Engineer: The target is a bacterial cupin 2 conserved barrel domain-containing protein: MNISEDIGTKLLFENDRVRVWDLALAPGESTGMHRHENDYLYVVIGGGTLRGVSSDGTKREARDMVDGHVQWRDVDGEDVHEAINVGDESWRNIIVELKG

The starting nanobody, numbered sequentially along its chain: QVQLQESGGGLVQAGGSLRLSCAVSGSSVGDYITGWYRQAPGKQREFVASITAYGVLVYRDSVKGRFTISRDNAKNTVYLQMNSLKPEDTAVYYCNANRGPLYARSGGGDYWGQGTQVTVSS

Folding the sequences together gives this model.
């Protein structure tokens, strides 16, 4: 099965420059492995705790993030990982993917 | 067609243990995020524990240290070992297999078992 190239649960907006996604994860939910090929940022809504897992199974440190936190991510070629809501509350963020 | 069958529920006194099993047919269990959810009467279904395709274990905080999820690929089965059970653990427990919410547009499956009752008496 091909790894998903969707990086959010819902596409909110797209033009020639950007793709904007909503990502929502229930407590304990994982995105599944997915592929980023573009630089992106995300804005945390409400706060919560995520843990990333690389495609080789390496666990990244769980990160507590507050409402309004903005995180930039550079992507060199591609980044394949999953993100897991390891908190007891619903997770939500907005993702802005930069097409080039 | 992927099917999930839970077993191992029952009545147990507080402090006791049960082991739930989820037998998967129609696909390899190792290809999915597989987990356990529970629902008490009148309440929404809530996450309990999961194991990702890559073997990462995730637990609801209230069950950490008491419950252990595991997967046996040879038997195509996922287990939930529940120790130190409390009356608040009483619920119908459901097994779920899915590829994650980012796969909905590419036809990822989301499969549920019928549930098995766990009742913990005080």

Analyst: All structures and binding outcomes here come from computation, and none is a measurement.

Engineer: The first trial changes the binder's tyrosine 54 to isoleucine, in CDR2. How does it fare?

Analyst: It outperforms the starting design in silico and becomes the parent, the design that further mutations build on. Tyr54 rests against the target's Met33 and Ser55, while Ile54 keeps Met33 and reaches Glu82 instead. A compact aliphatic group may fit beside methionine more easily than a phenol ring.

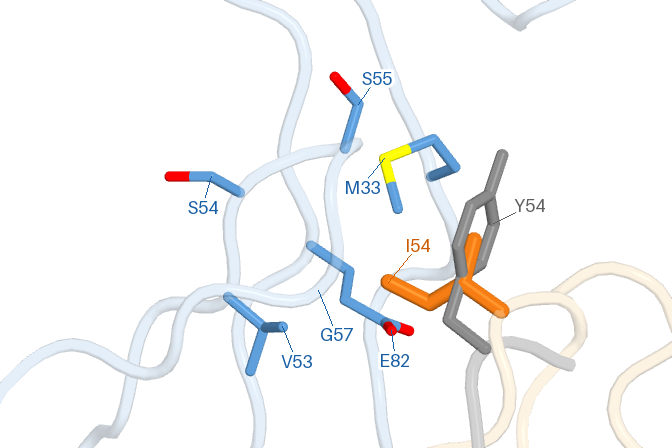
Tyrosine 54 to isoleucine near the target's Met33, Ser55 and Glu82, with the old side chain gray, the new one orange and target residues blue. The close-ups each come from a single predicted structure, whose polar contacts are dashed; a bond that most other predictions lack is treated as absent in the text.

Engineer: What about threonine 52 to phenylalanine, in the same loop?

Analyst: That ranks far lower than the parent. Thr52 touches and hydrogen-bonds to the target's Glu82, whereas the mutant has no reliable pose. Phenylalanine lacks the hydroxyl and is much bulkier, and either could matter.

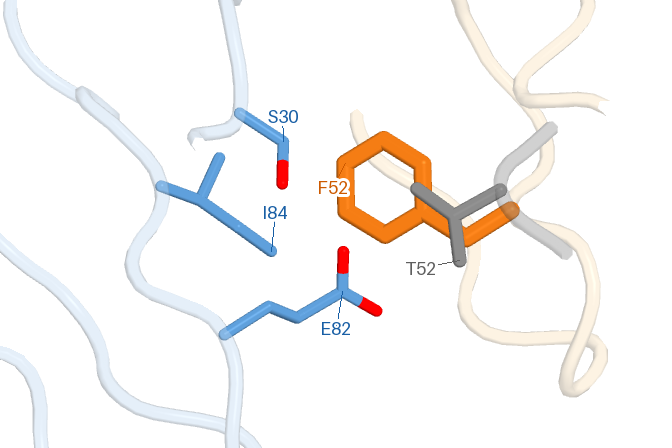
Threonine 52 to phenylalanine, with the target's Ser30, Glu82 and Ile84.

Engineer: And glycine 100 to asparagine with tyrosine 103 to leucine, both in CDR3?

Analyst: The pair underperforms badly in silico, with no dependable placement. In the parent, Gly100 grazes the target's Ser30 to Gly32, and Tyr103 hydrogen-bonds to the target backbone at Ser4 and Met33. Lost flexibility or a lost hydroxyl could be responsible.

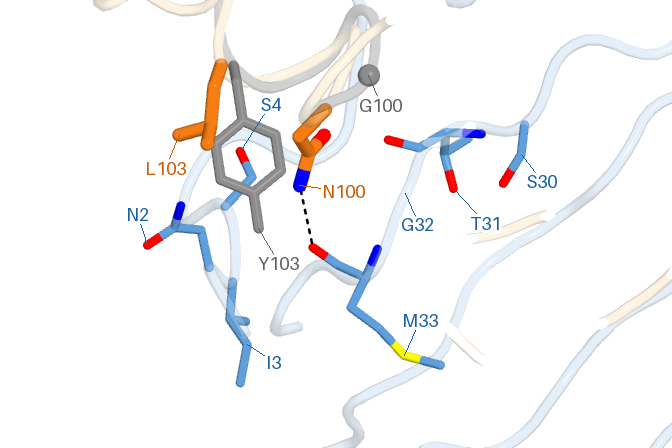
Glycine 100 to asparagine and tyrosine 103 to leucine, with the target's Ser4, Thr31 and Met33.

Engineer: Next is isoleucine 33 to tyrosine in CDR1, with proline 101 to leucine in CDR3.

Analyst: It ranks lower, so the parent stays. Ile33 hardly meets the target, while Tyr33 hydrogen-bonds to its Glu82 and Met33 backbone. Leu101 adds backbone bonds with the target's Ser30 and Thr31. However, the binder's Thr52 loses its bond to Glu82, so the gains may cost an established contact.

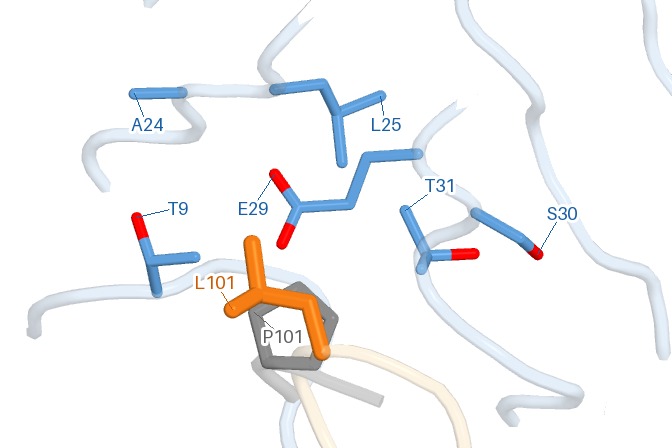
Proline 101 to leucine, with the target's Thr9, Leu25, Ser30 and Thr31.

Engineer: What does tyrosine 103 to arginine do?

Analyst: It underperforms the parent in silico. Tyr103 lies against the target's Ile3 and Ser4 and makes two bonds to its backbone, but Arg103 only brushes the target's Asp6. The rigid ring probably positions a hydrogen-bonding group better than a flexible chain can.

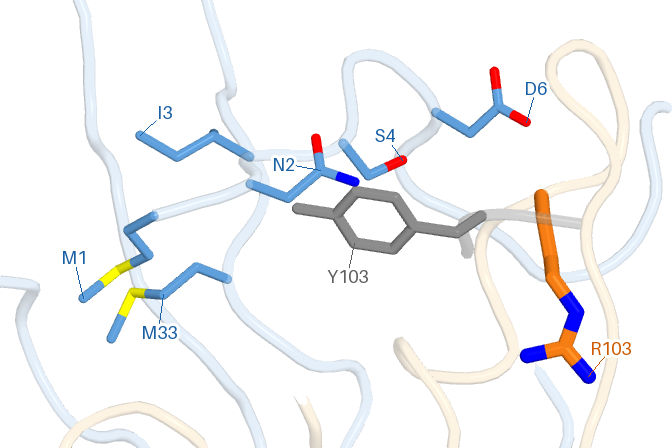
Tyrosine 103 to arginine, with the target's Ile3, Ser4, Asp6 and Met33.

Engineer: How about proline 101 to alanine together with leucine 102 to asparagine?

Analyst: This ranks far higher, and both mutations carry forward. Alanine has the backbone NH that proline lacks, and Ala101 forms backbone hydrogen bonds with the target's Ser30 and Thr31. Asn102 keeps leucine's packing along the target's Asp6 to Gly8, Thr31 and His34, and adds bonds to His34 and the Asp6 and Thr31 backbones. The site seems to reward polar pairing, though this trial cannot divide the credit.

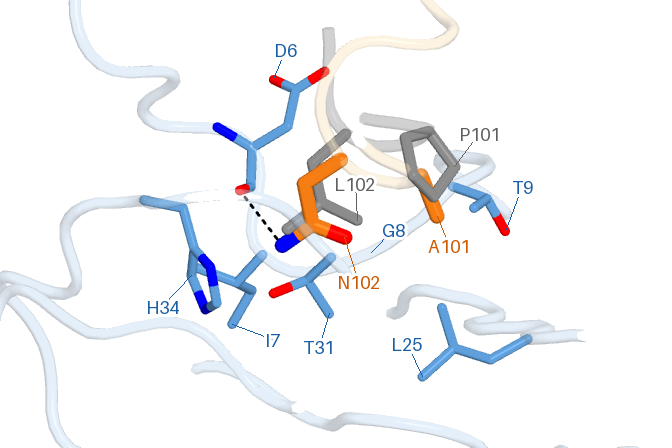
Proline 101 to alanine and leucine 102 to asparagine, with the target's Asp6, Thr31 and His34.

Engineer: Further along CDR3, we have alanine 104 to arginine and glycine 107 to aspartate.

Analyst: Together they outperform the parent in silico and replace it. Ala104 only skims the target's Thr9, whereas Arg104 settles against it and forms a salt bridge with the target's Glu29. Neither residue at binder position 107 has a lasting contact. The charge pairing is a plausible cause, but aspartate could contribute indirectly.

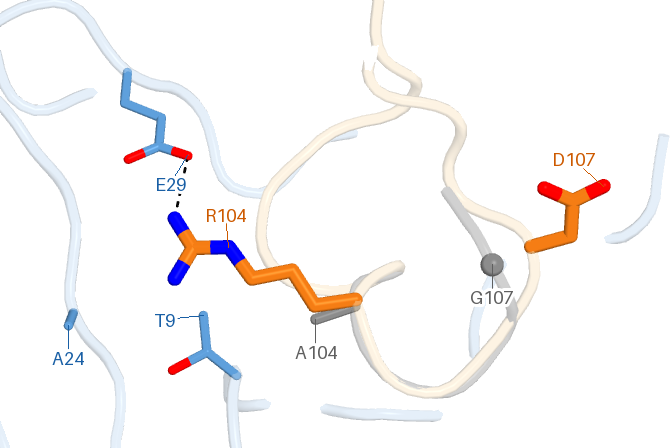
Alanine 104 to arginine and glycine 107 to aspartate, with the target's Thr9 and Glu29.

Engineer: What happens on reverting asparagine 102 to leucine?

Analyst: The design ranks lower. Leu102 fills much the same space, but the bonds to the target's Ser4, Asp6 and His34 disappear. Similar in size to leucine, asparagine appears to earn its place through its amide.

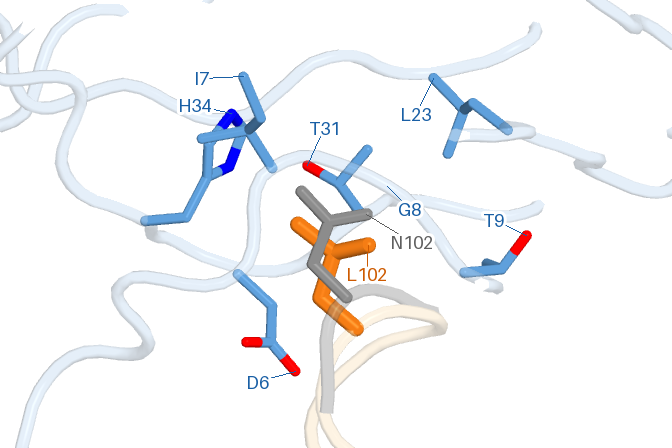
Asparagine 102 to leucine, with the target's Asp6, Thr31 and His34.

Engineer: And asparagine 102 to arginine?

Analyst: In silico, it underperforms by a wide margin. Arg102 hydrogen-bonds to the target's Ser4 and its backbone at Asp6 and Thr31 to Met33. Yet the His34 bond goes, and the binder's Asp31 and Arg99 let go of the target's N-terminus. A long, charged side chain may disturb its neighbors even while finding partners.

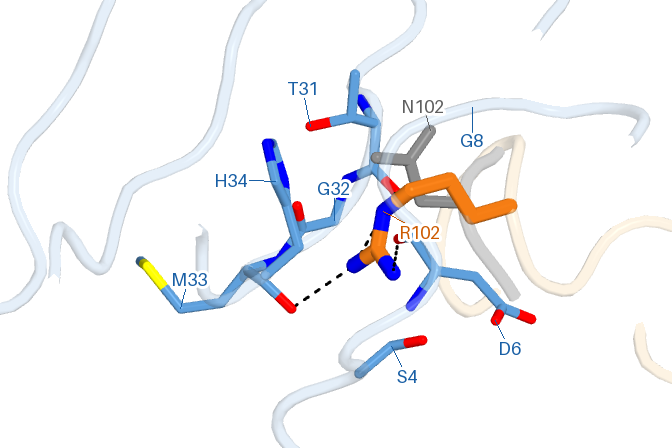
Asparagine 102 to arginine, with the target's Ser4, Asp6, Met33 and His34.

Engineer: Take valine 56 to isoleucine in CDR2, with arginine 99 to serine in CDR3.

Analyst: That combination ranks much lower. Ile56 keeps the target's Val53 but trades its Ile84 for Lys59. Arg99 lies against the target's Met1 and bonds to its Asn2 backbone, while the short Ser99 does neither. Either loss could contribute.

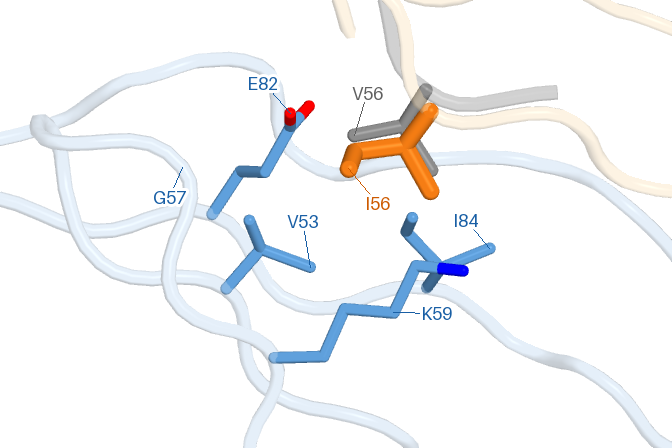
Valine 56 to isoleucine, with the target's Val53, Lys59 and Ile84.

Engineer: What of alanine 101 to leucine plus tyrosine 103 to leucine?

Analyst: They underperform heavily in silico. The pose shifts, and Leu101 meets the target's Ile7, Gly8 and His34, which the binder's Asn102 contacts in the parent. Leu103 has no stable partner, and the binder's Arg99 leaves the target's N-terminus. The loop seems to slip out of register.

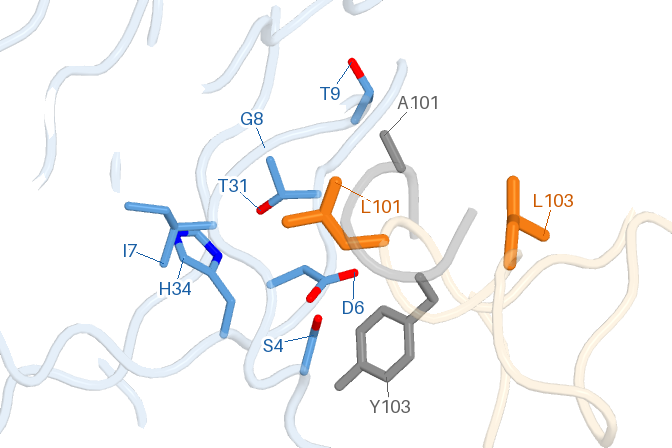
Alanine 101 to leucine and tyrosine 103 to leucine, with the target's Ser4, Ile7, Gly8 and His34.

Engineer: Suppose we change glycine 100 to proline alone.

Analyst: It ranks far below the parent, and no trustworthy pose emerges. Gly100 makes little contact, so its value may lie in flexibility or in leaving room beside the target's Ser30 to Gly32. That would also fit the asparagine result.

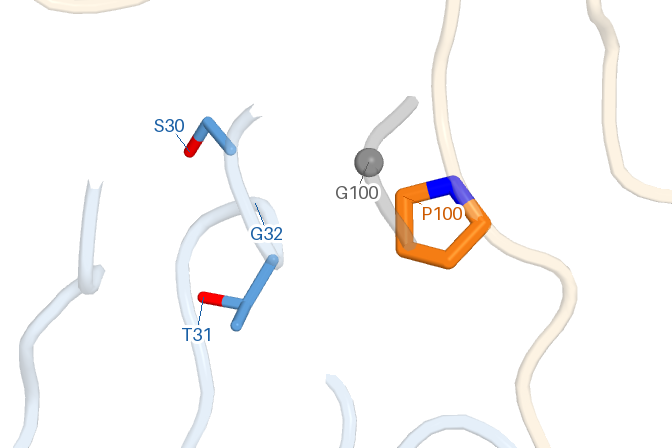
Glycine 100 to proline, with the target's Ser30, Thr31 and Gly32.

Engineer: How does arginine 99 to lysine do alongside asparagine 102 to leucine?

Analyst: Its ranking is much lower. Lys99 keeps the charge but loses the target's Met1 and Asn2, and Leu102 again lacks the bond to the target's His34. The drop exceeds that of Leu102 alone, suggesting that arginine's guanidinium group offers something beyond charge.

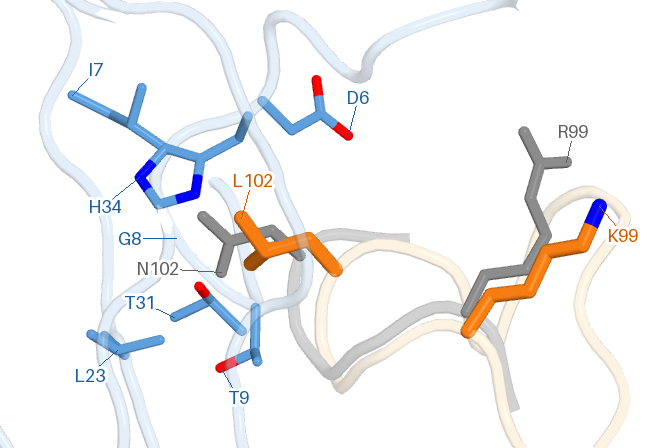
Arginine 99 to lysine and asparagine 102 to leucine, with the target's Asp6, Thr31 and His34.

Engineer: And isoleucine 33 to tyrosine by itself?

Analyst: This underperforms in silico. Where isoleucine makes only glancing contact, Tyr33 lies against the target's Gly28 and Glu29 and bonds to the Gly28 backbone. Meanwhile, the binder's Val58 loses the target's Ile84, and the binder's Asp31 loses the target's Met1. In both trials, this ring appears to gain contacts at others' expense.

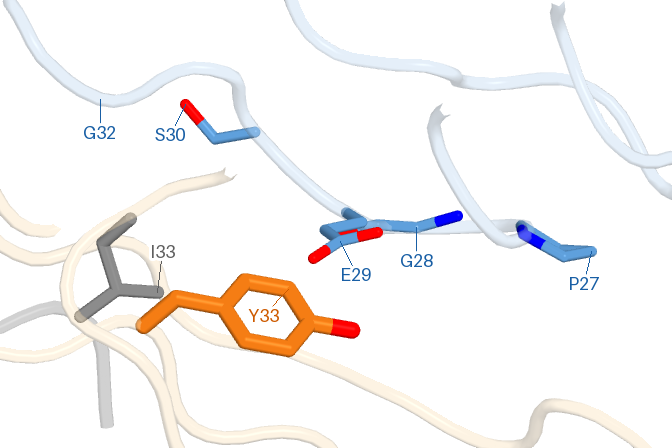
Isoleucine 33 to tyrosine, with the target's Gly28, Glu29 and Ser30.

Engineer: What about valine 56 to leucine?

Analyst: Leucine ranks lower than valine. It keeps the target's Ile84 but swaps Val53 for Lys59, and the binder's Thr52 no longer bonds to the target's Glu82. Valine seems the right size to touch both hydrophobic partners, since each larger replacement keeps only one.

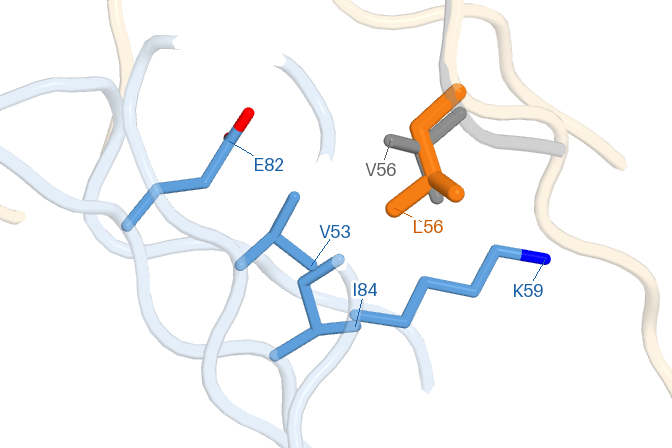
Valine 56 to leucine, with the target's Val53, Lys59, Glu82 and Ile84.

Engineer: Now consider reverting alanine 101 to proline.

Analyst: It underperforms sharply in silico. Pro101 touches the target's Leu25, Glu29 and Thr31, but the backbone bonds with Ser30 and Thr31 vanish. This isolates alanine's benefit, which probably comes from a free NH combined with small size, as neither design with leucine here ranks higher than its parent.

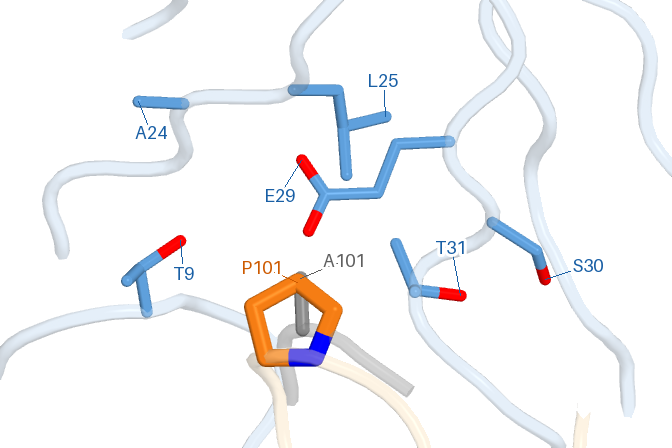
Alanine 101 to proline, with the target's Leu25, Glu29, Ser30 and Thr31.

Engineer: How do tyrosine 103 to leucine and arginine 105 to leucine fare in CDR3?

Analyst: Far lower in the ranking. Leu103 touches the target's Asn2 and Ser4 but lacks tyrosine's hydrogen bonds. Arg105 forms a salt bridge with the target's Asp6 and lies against its Leu11 and Trp21, while Leu105 holds nothing consistently. Hydrophobic bulk seems a poor substitute, though the two effects cannot be separated.

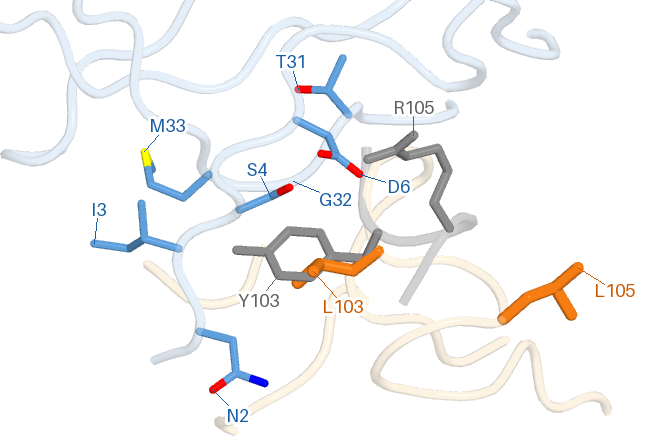
Tyrosine 103 to leucine and arginine 105 to leucine, with the target's Asn2, Ser4, Asp6 and Met33.

Engineer: And arginine 104 to histidine?

Analyst: That substantially underperforms the parent in silico. His104 loses the target's Thr9 and the Glu29 salt bridge, and the binder's Arg105 loses its bridge to the target's Asp6. Shorter and mostly neutral, histidine probably cannot supply the reach and charge that suit this spot.

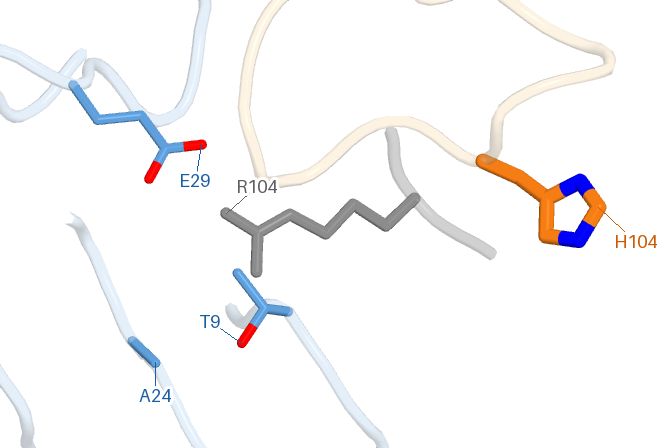
Arginine 104 to histidine, with the target's Thr9, Ala24 and Glu29.

Engineer: Which design is best overall?

Analyst: The one from the seventh trial, which ranks far higher than the start and has a confidently predicted interface. It carries tyrosine 54 to isoleucine, proline 101 to alanine, leucine 102 to asparagine, alanine 104 to arginine and glycine 107 to aspartate.

Its sequence is: QVQLQESGGGLVQAGGSLRLSCAVSGSSVGDYITGWYRQAPGKQREFVASITAIGVLVYRDSVKGRFTISRDNAKNTVYLQMNSLKPEDTAVYYCNANRGANYRRSDGGDYWGQGTQVTVSS

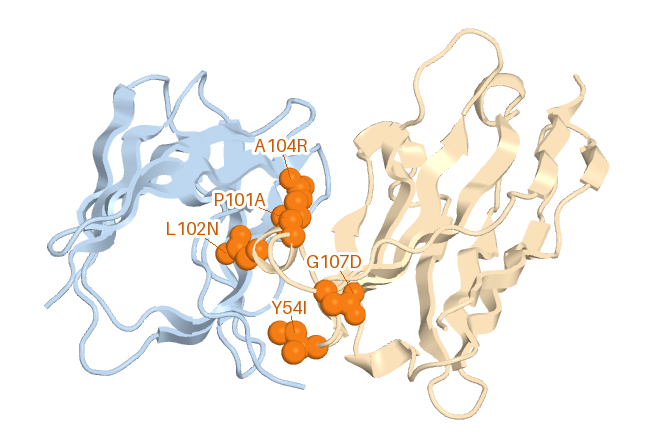
The final complex, with the target pale blue, the binder pale orange and side chains that differ from the start as orange spheres.

Engineer: So what does this target want from a binder?

Analyst: The predictions favor a CDR3 that hydrogen-bonds to the target's N-terminal stretch and its Ser30 to His34 segment. On the binder, that means glycine at 100, a small residue with a free NH at 101, a compact amide at 102 and tyrosine at 103. Arginines at 99, 104 and 105 reach the target's Asn2 backbone, Glu29 and Asp6 respectively, though 105 is never varied alone.

In CDR2, they favor modest side chains: Thr52 for the target's Glu82, Ile54 against its Met33, and Val56 between its Val53 and Ile84. They disfavor aromatic rings at binder positions 33 and 52, extra bulk at 56, proline at 100 or 101, and leucine in place of CDR3's polar residues. New contacts tend not to pay when they displace existing ones.